# Covering a mixed surface on a bacterial globin

## The surface to be covered

The target was a globin domain-containing protein from Rhodobacterales. The site poses a common problem in binder design: a greasy strip lies beside charged and polar groups, so a binder has to bury the first without stranding the second. All structures and binding outcomes described here were computed, and none was measured.

Target sequence: MDHKQIMLVRTSFDQVIKSRPELVEDFYTRLFVLHPELRPLFPASISAQADKLTATLQIALSSLDQLEGLTQILQDMGRMHRGYGVQDHQYQMVSEVLIDTLAAQLGSAWTVEVSAAWGTLLAFVTYEMIVGAACSA

Starting binder: SKVDLVKAILKLLKIYRDGDDPDDDLFFALPFAIPALNGSDNEELEKMFEDLTEFKDAYKKAPKDDDTEPIKDYLKELIKKIEEHLKKLEEEQ

Folding the sequences together gives this model.
Amino acid sequence: MDHKQIMLVRTSFDQVIKSRPELVEDFYTRLFVLHPELRPLFPASISAQADKLTATLQIALSSLDQLEGLTQILQDMGRMHRGYGVQDHQYQMVSEVLIDTLAAQLGSAWTVEVSAAWGTLLAFVTYEMIVGAACSA
Amino acid sequence: SKVDLVKAILKLLKIYRDGDDPDDDLFFALPFAIPALNGSDNEELEKMFEDLTEFKDAYKKAPKDDDTEPIKDYLKELIKKIEEHLKKLEEEQ
């Protein structure tokens, strides 16, 4: 990702969270409506899970300047999620729902450039987590 | 802003302090936070960088299937330290 794309992701996420603090709850609602088979992979309390993911996203987006340094971390996460029963194609399903949730909230601010930046980020994350899941430690 | 990053870090730490059985996802999120604090010219952010790094290393070494009270006690003290650093950081603003 180049610096412009990093700024697009950061600014669009900040805009969404300011206008809709419940974005991540919206994401889980949409995810389980579209993919009810994924529900067993998640804890019983979605509200607590949404708060955790919101904070984690805010933290992760602050680290995008050092994206190459995150490869091992993402691969470790992929290995752990394989232990939970997450399959490779499910990362893409989750990524698509997150993108759709962001797009719905941002409306006209969801430009082609913002969409491309988020797509690049989530493809990188998904790729590294799948690599980690395949490489047994 | 760095203040917003520290607030997000505190929120995450408090969720795991108050939870019964935190999963490993907490301590994958911390490695994202630590690089974001690196390279700051601010003394409080440098101290937070060190505190978070030490906690991350302690957590990775802790037994996961035994008594978690020592790591939970460490987490409580870490939260206090980070809150003190945040207060000083906000006073510098």
């Amino acid at each position: 990702m180049d610096h412009k794309q990093i700024m697009l992701v950061r600014t669009s996420f900040d805009q969404v969270i300011k206008s809709r603090p419940e974005l991540v709850e919206d994401f889980y609602t949409r995810l389980f409506v579209l993919h009810p088979e994924l529900r067993p992979l998640f804890p019983a309390s979605i509200s607590a899970q949404a708060d955790k993911l919101t904070a984690t996203l805010q933290i992760a987006l602050s680290s995008l300047d050092q994206l190459e340094g995150l490869t091992q971390i993402l691969q470790d996460m992929g290995r752990m999620h394989r232990g939970y029963g997450v399959q490779d194609h499910q990362y893409q399903m989750v990524s698509e729902v997150l993108i759709d949730t962001l797009a719905a909230q941002l409306g006209s601010a969801w430009t082609v450039e913002v969409s491309a930046a988020w797509g690049t980020l989530l493809a990188f994350v998904t790729y590294e987590m799948i690599v980690g899941a395949a490489c047994s430690a | 802003s760095k203040v917003d990053l520290v607030k997000a870090i505190l929120k995450l730490l408090k969720i795991y302090r108050d939870g019964d059985d935190p999963d490993d996802d907490l301590f994958f999120a911390l490695p994202f936070a630590i690089p974001a604090l690196n390279g700051s010219d601010n003394e409080e952010l440098e101290k937070m960088f060190e505190d978070l790094t030490e906690f991350k290393d302690a957590y990775k070494k802790a037994p996961k299937d035994d008594d978690t009270e020592p790591i939970k006690d460490y987490l409580k003290e870490l939260i206090k330290k980070i809150e003190e650093h945040l207060k000083k950081l906000e006073e510098e603003q």

On the target, I59, L70, I73, M77 and M80 supply most of the greasy surface. A55, A60, S63 and G69 are small and leave shallow ground between larger side chains. K52 carries a positive charge, D51 and D76 carry negative ones, and Q58, Q66 and Y84 can form hydrogen bonds.

The binder was a 93-residue minibinder. Its first two helices and the loops beside them are the parts discussed here. The modelling gave no trustworthy placement for the starting design, so the contacts of its residues could not be stated. Each mutant was compared with the running best and replaced it only if binding was predicted to be stronger.

## The middle of helix 2

The first mutant combined A29V and F32Y, both in binder helix 2, where neither original residue had a dependable contact. Binding was predicted to stay about the same, and the running best was kept. The new pose was equally uncertain, so the contacts explain nothing here. Valine adds a little greasy bulk and tyrosine adds a hydroxyl to the ring.

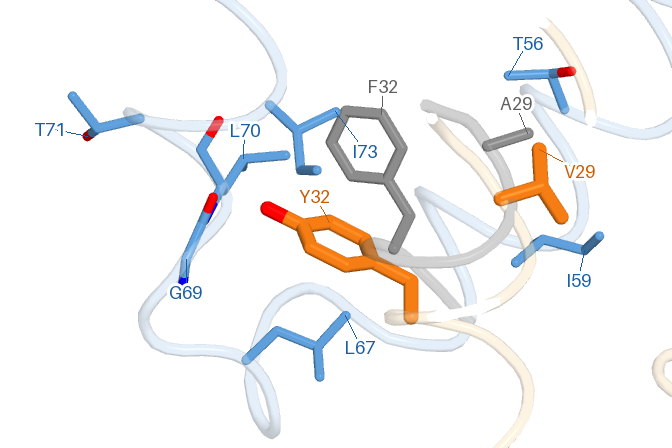
Close-up of A29V and F32Y, with the old side chains in gray, the new ones in orange and target residues, including T56, I59, L70 and I73, in blue. Dashes in these pictures mark polar contacts in a single prediction; the discussion ignores those that don't recur across predictions.

The second mutant carried F28V and A29L, neighbouring mutations in the same helix, again at residues without an established partner. It was predicted to bind about as well as the running best, which stayed in place. V28 and L29 had no reliable contacts either. Both mutations kept the positions nonpolar, which may be why little changed.

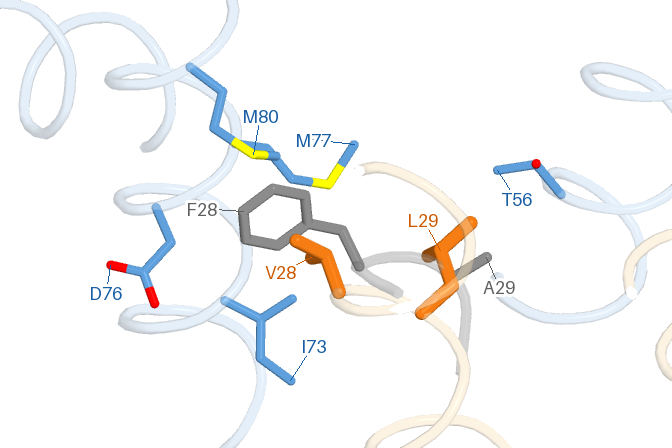
Close-up of F28V and A29L, with T56, I73, D76, M77 and M80 of the target.

Next, L5N in helix 1 was paired with F32Y in helix 2. What L5 and F32 touched was unknown. This mutant was predicted to weaken binding and was set aside. No trusted contact accounts for the loss. F32Y had made no difference beside A29V, so suspicion falls on L5N, where a polar amide replaced a greasy side chain, but the pair was never separated.

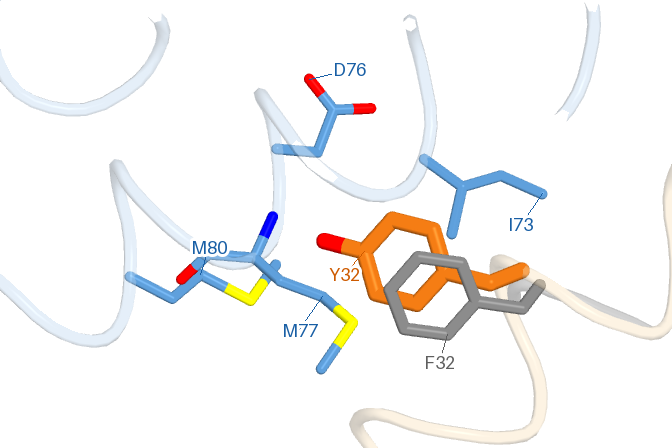
Close-up of F32Y, with the old binder laid onto the new pose, and I73, D76, M77 and M80 of the target.

The fourth mutant joined F32L to A33N, side by side in helix 2 and both without a known contact beforehand. Predicted binding was essentially unchanged, and neither mutation was carried forward. The placement remained unsettled. Leucine is smaller than phenylalanine but just as nonpolar, which may be why position 32 accepted it.

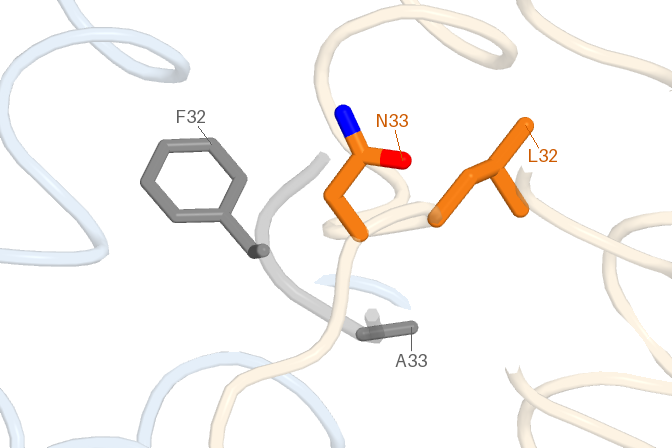
Close-up of F32L and A33N, with the old binder laid onto the new pose and no target residue close enough to be drawn.

## Paired positions on helices 1 and 2

The fifth mutant took K11H from helix 1 and F32N from helix 2; neither starting residue had a target contact that could be trusted. Together they were predicted to weaken binding, and the running best stood. The new contacts were no clearer. One plausible cause is the polar asparagine in place of a large nonpolar ring, though K11H may have contributed.

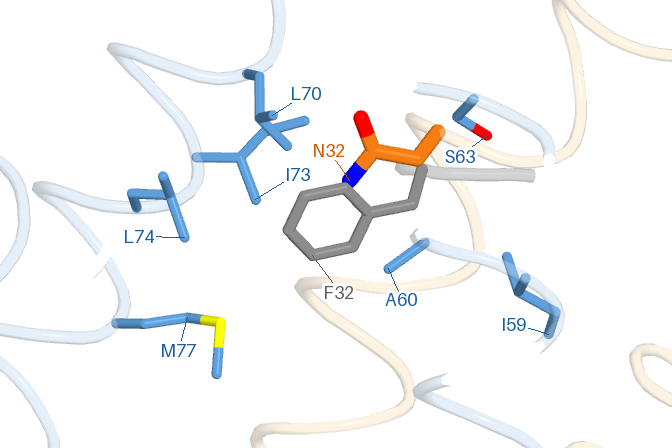
Close-up of F32N, with I59, A60, S63, L70, I73, L74 and M77 of the target.

I9A in helix 1 then came with A36Y near the end of helix 2. The partners of I9 and A36 were not established. The prediction was weaker binding, so both mutations were dropped. No dependable contact appeared to explain it. I9A removed greasy bulk while A36Y added a large ring, and either change could have been the costly one.

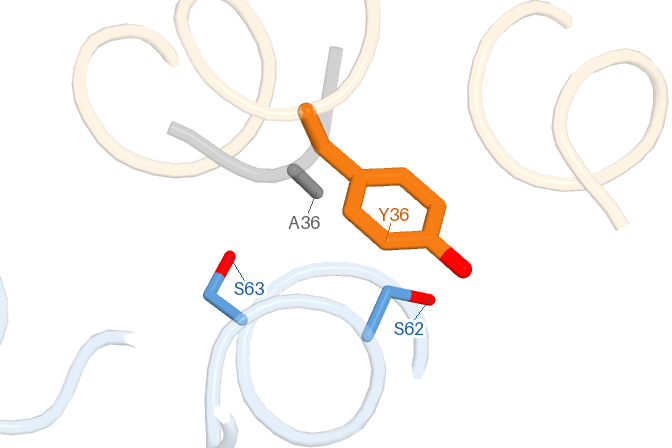
Close-up of A36Y, with S62 and S63 of the target.

In the seventh mutant, L5Q altered helix 1 and D25N altered the start of helix 2, with no firm contact known for either original residue. Binding was again predicted to weaken, and the running best did not change. The pose gave no explanation. L5Q swapped a greasy side chain for a polar one and D25N removed a negative charge, so there are two candidate causes.

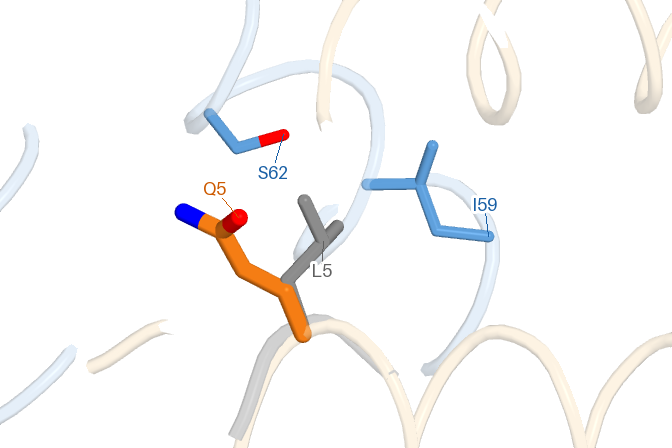
Close-up of L5Q, with I59 and S62 of the target.

Three mutations followed together: A8W in helix 1, and F28G and F32H in helix 2. Nothing certain could be said of what A8, F28 and F32 had touched. The mutant was predicted to bind less well than the running best and was not kept. Its contacts were also undefined. Losing two phenylalanines, one of them to a glycine with no side chain, probably reduced greasy cover, but A8W clouds the reading.

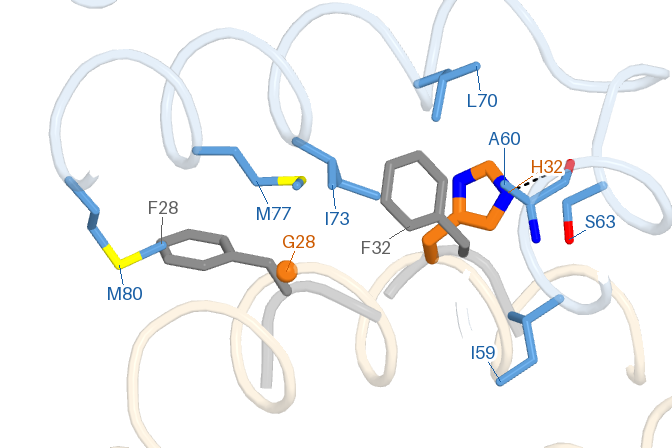
Close-up of F28G and F32H, with I59, A60, S63, L70, I73, M77 and M80 of the target.

## Helix 2 and the loop beyond it

The ninth mutant placed larger nonpolar residues at three sites: A29I and P31F in helix 2, and N38W in the following loop. None of the originals had a settled contact. Predicted binding was about level with the running best, which was retained. This time contacts could be read: F31 lay against I73, while I29 only grazed T56 and W38 only grazed Q66. The added bulk perhaps met too little of the target to matter.

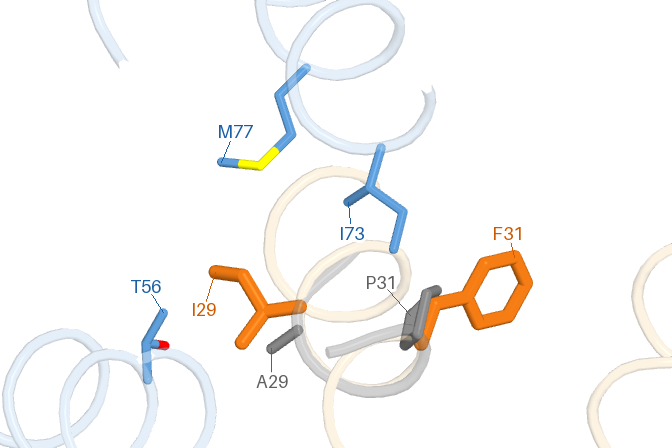
Close-up of A29I and P31F, with T56, I73 and M77 of the target.

## The greasy face of helix 1

A8G and I15A, both in helix 1, were tested next, at residues whose target contacts were unknown. The mutant was predicted to weaken binding, leaving the running best unchanged. Its pose was not dependable. Both mutations trimmed side chains, and glycine also tends to loosen a helix, which may have contributed.

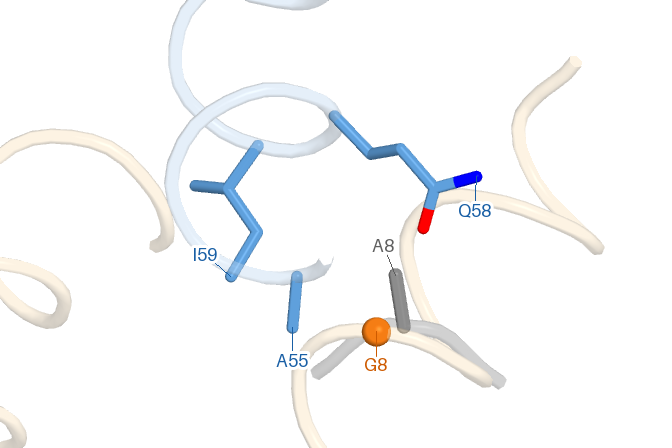
Close-up of A8G, with A55, Q58 and I59 of the target.

L5F in helix 1 was then combined with A33M in helix 2. Neither L5 nor A33 had a confirmed partner. Weaker binding was predicted, and neither mutation was retained. The new contacts were just as uncertain. Both side chains grew while staying nonpolar, so crowding is a possible cause, but it cannot be assigned to one position.

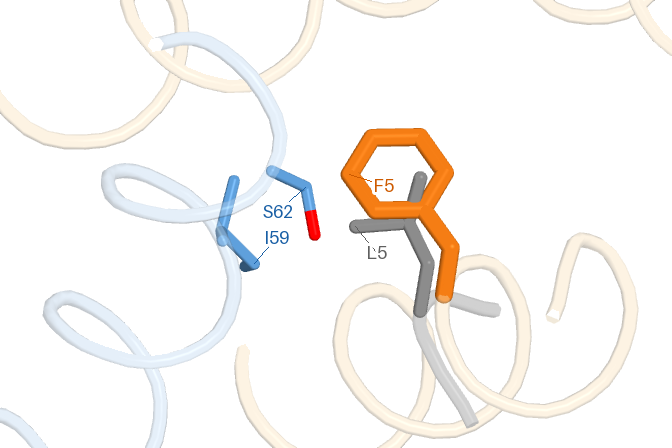
Close-up of L5F, with I59 and S62 of the target.

The twelfth mutant paired L12F in helix 1 with A29V in helix 2, once more without known contacts for the original residues. No real change in binding was predicted, and the running best remained. The model still did not fix the new side chains in place. Phenylalanine kept position 12 large and greasy, a likely reason that it was tolerated.

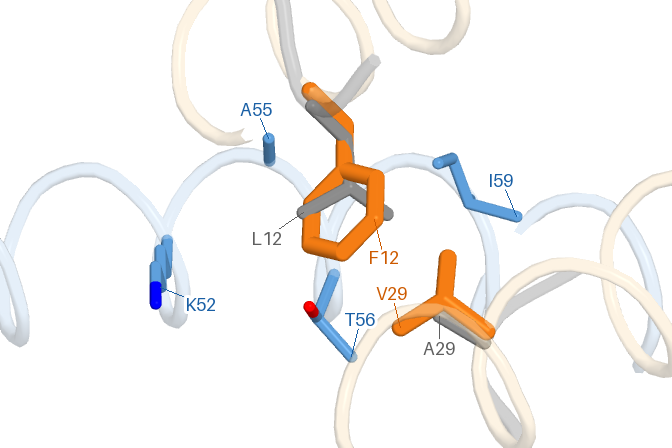
Close-up of L12F and A29V, with K52, A55, T56 and I59 of the target.

L5A in helix 1 was next joined to D25E in helix 2, at two residues with no reliable contacts to report. The pair was predicted to weaken binding and went no further. The pose offered no direct cause. L5A cut away most of a greasy side chain, whereas D25E kept the negative charge, so the alanine is the likelier culprit, though this was not tested alone.

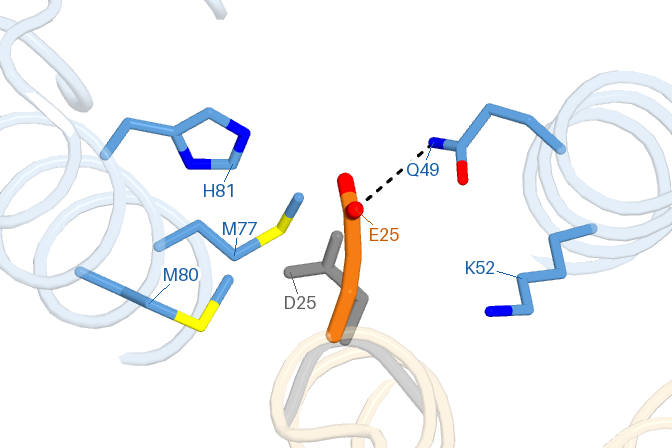
Close-up of D25E, with Q49, K52, M77, M80 and H81 of the target.

## The two ends of helix 2

D25E returned, now beside P35L, so that one mutation sat near the start of helix 2 and the other near its end. The contacts of D25 and P35 had not been resolved. This mutant was predicted to strengthen binding by a large margin and became the running best. E25 formed a hydrogen bond with Q49. L35 packed against S63, Q66, G69 and L70, and its backbone formed a hydrogen bond with Q66. Leucine's flexible, greasy side chain probably suits this mixed patch, but the two mutations were not separated.

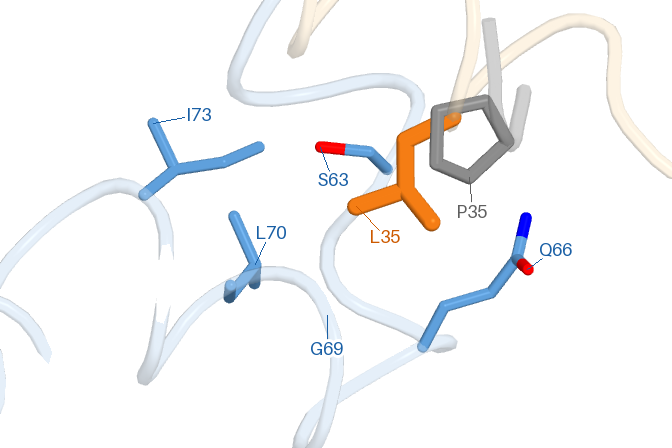
Close-up of P35L, with S63, Q66, G69, L70 and I73 of the target.

## Helix 1 against I59 and K52

With contacts now defined, I9L and L12G were made in helix 1. I9 had rested on I59, and L12 had covered K52, A55 and I59. The mutant was predicted to weaken binding severely, and both mutations were rejected. L9 still met I59, but G12 did no more than brush A55. Elsewhere F32 gained contact with I59, while D20 lost its salt bridge with K52. The missing side chain at position 12 is the likeliest cause, since I9L kept its partner.

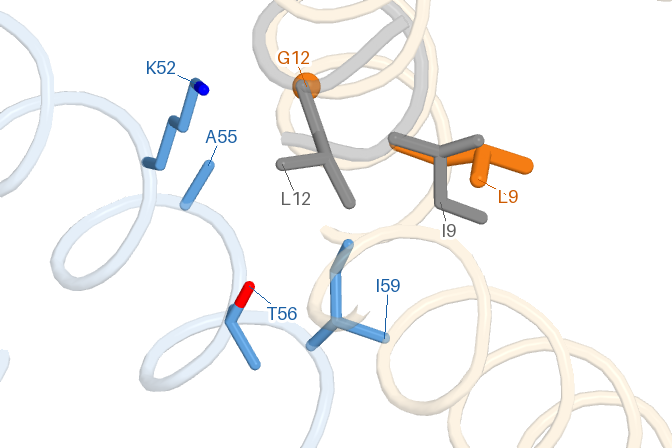
Close-up of I9L and L12G, with K52, A55, T56 and I59 of the target.

The next mutant combined A8P in helix 1 with F28I and F32L in helix 2. A8 had touched Q58; F28 had covered D76, M77 and M80; F32 had lain against A60, L70, I73 and M77. Stronger binding was predicted, and all three mutations entered the running best. P8 reached I59 as well as Q58, and I28 kept all of F28's partners. L32 held A60 and I73, gained I59, and gave up L70 and M77. Around them, K11 met D51, and L5 lost I59. The salt bridges to K52 passed from D20 and D23 to D21 and E25. Compact greasy side chains may fit this surface as well as aromatic rings do, but no single mutation can take the credit.

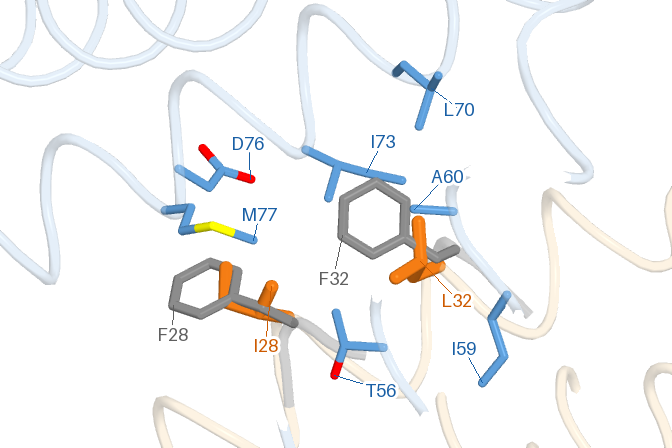
Close-up of F28I and F32L, with T56, I59, A60, L70, I73, D76 and M77 of the target.

## Helix 2 and its polar neighbours

A29L, L30V and A33S changed three positions in helix 2. A29 and L30 had no lasting target contact, and A33 only skimmed I59. Binding was predicted to hold about steady, so the running best was kept. L29 now reached T56, V30 still touched nothing, and S33 skimmed I59 as before; P8 also gained A55. The extra contacts were perhaps too few to count.

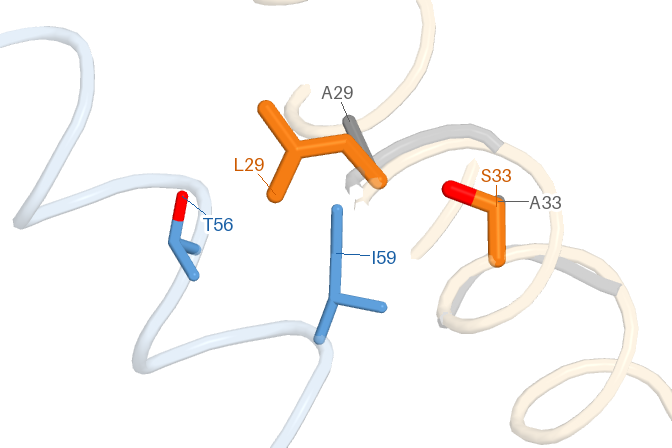
Close-up of A29L and A33S, with T56 and I59 of the target.

E25T and A36G in helix 2 were then made with N38L in the loop. E25 had formed a salt bridge with K52, packed on M80 and hydrogen-bonded to Y84. A36 had lightly touched I59, S62 and S63, and N38 had hydrogen-bonded to Q66. The mutant was predicted to weaken binding by a wide margin and was discarded. T25 kept only a slight touch on K52, and L38 only a slight touch on Q66. G36 gained a backbone hydrogen bond to S63 and L5 gained I59, but L35 lost its backbone bond to Q66. Uncharged threonine cannot form a salt bridge with K52, which probably accounts for part of the loss.

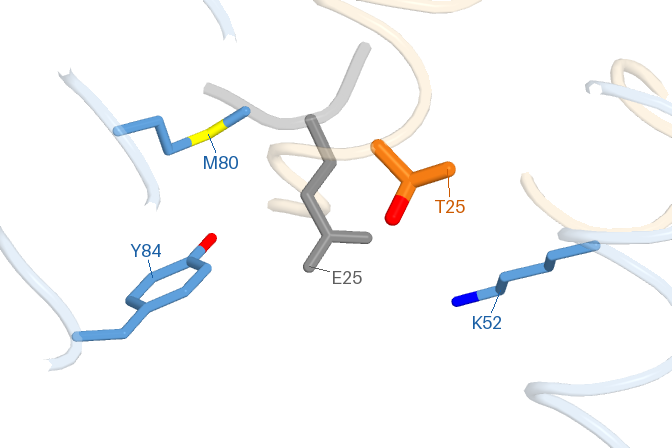
Close-up of E25T, with K52, M80 and Y84 of the target.

The last mutant carried P31M and L35N, both in helix 2. P31 had packed on I73, while L35 had covered S63, Q66, G69, L70 and I73 and made its backbone hydrogen bond to Q66. Predicted binding was about equal, and the running best stayed as it was. M31 kept I73. N35 kept only G69 and I73, and its backbone bond was gone. L32 gained T56, and N38 exchanged its side-chain hydrogen bond to Q66 for a backbone one. These gains may have offset the contacts lost at position 35.

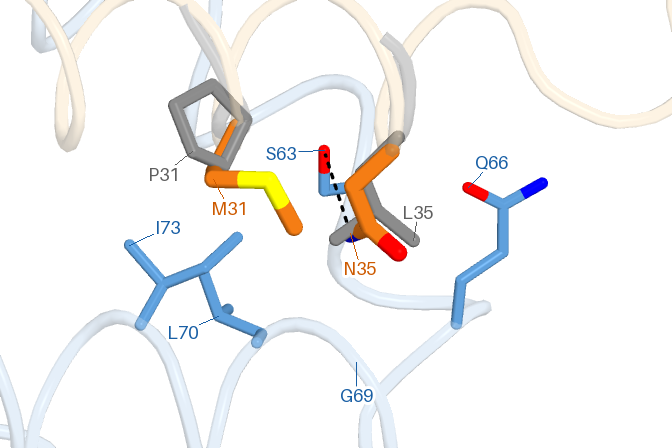
Close-up of P31M and L35N, with S63, Q66, G69, L70 and I73 of the target.

The overall best was therefore the mutant that added A8P, F28I and F32L to D25E and P35L. It was predicted to bind far more strongly than the starting design, in a pose the model now supported with confidence.

Final binder: SKVDLVKPILKLLKIYRDGDDPDDELFIALPLAILALNGSDNEELEKMFEDLTEFKDAYKKAPKDDDTEPIKDYLKELIKKIEEHLKKLEEEQ

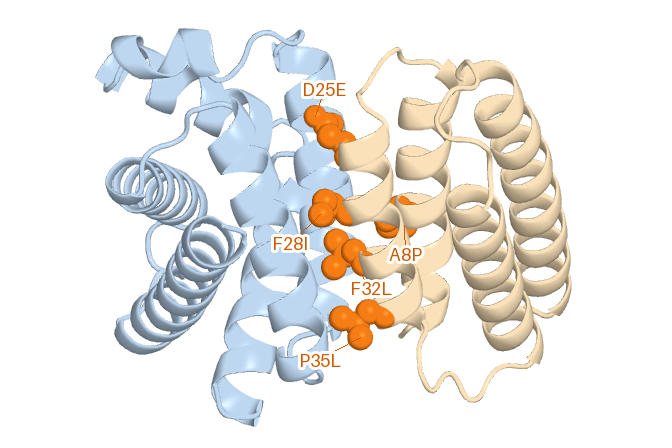
The whole final complex, with the target in pale blue, the binder in pale orange and the side chains that differ from the start as orange spheres.

## What this target wants from a binder

The predictions favor a greasy face on helix 1. Position 12 should stay large and nonpolar: phenylalanine was tolerated, while glycine appeared in a severely weakened mutant. I9 covers I59 and is best left alone, and every replacement tried at L5 came in a weaker mutant, though always with a second mutation.

On helix 2, positions 28 and 32 favor nonpolar side chains against I73, M77 and their neighbours. Isoleucine and leucine served there in the best design, whereas glycine at 28 and asparagine or histidine at 32 appeared only in weaker mutants. Position 25 favors glutamate, which can pair with K52 and also reach M80 and Y84; threonine there is best avoided. Leucine at 35 gives broad cover around G69 and L70, yet asparagine came out about equal, so that side chain is not a strict requirement. N38 complements Q66, and leucine in its place belonged to a much weaker mutant.

Positions 29 and 31 accepted several nonpolar residues with little predicted effect, so they offer freedom more than gain. Most mutations were tested in company, and these preferences remain inferences from predicted binding.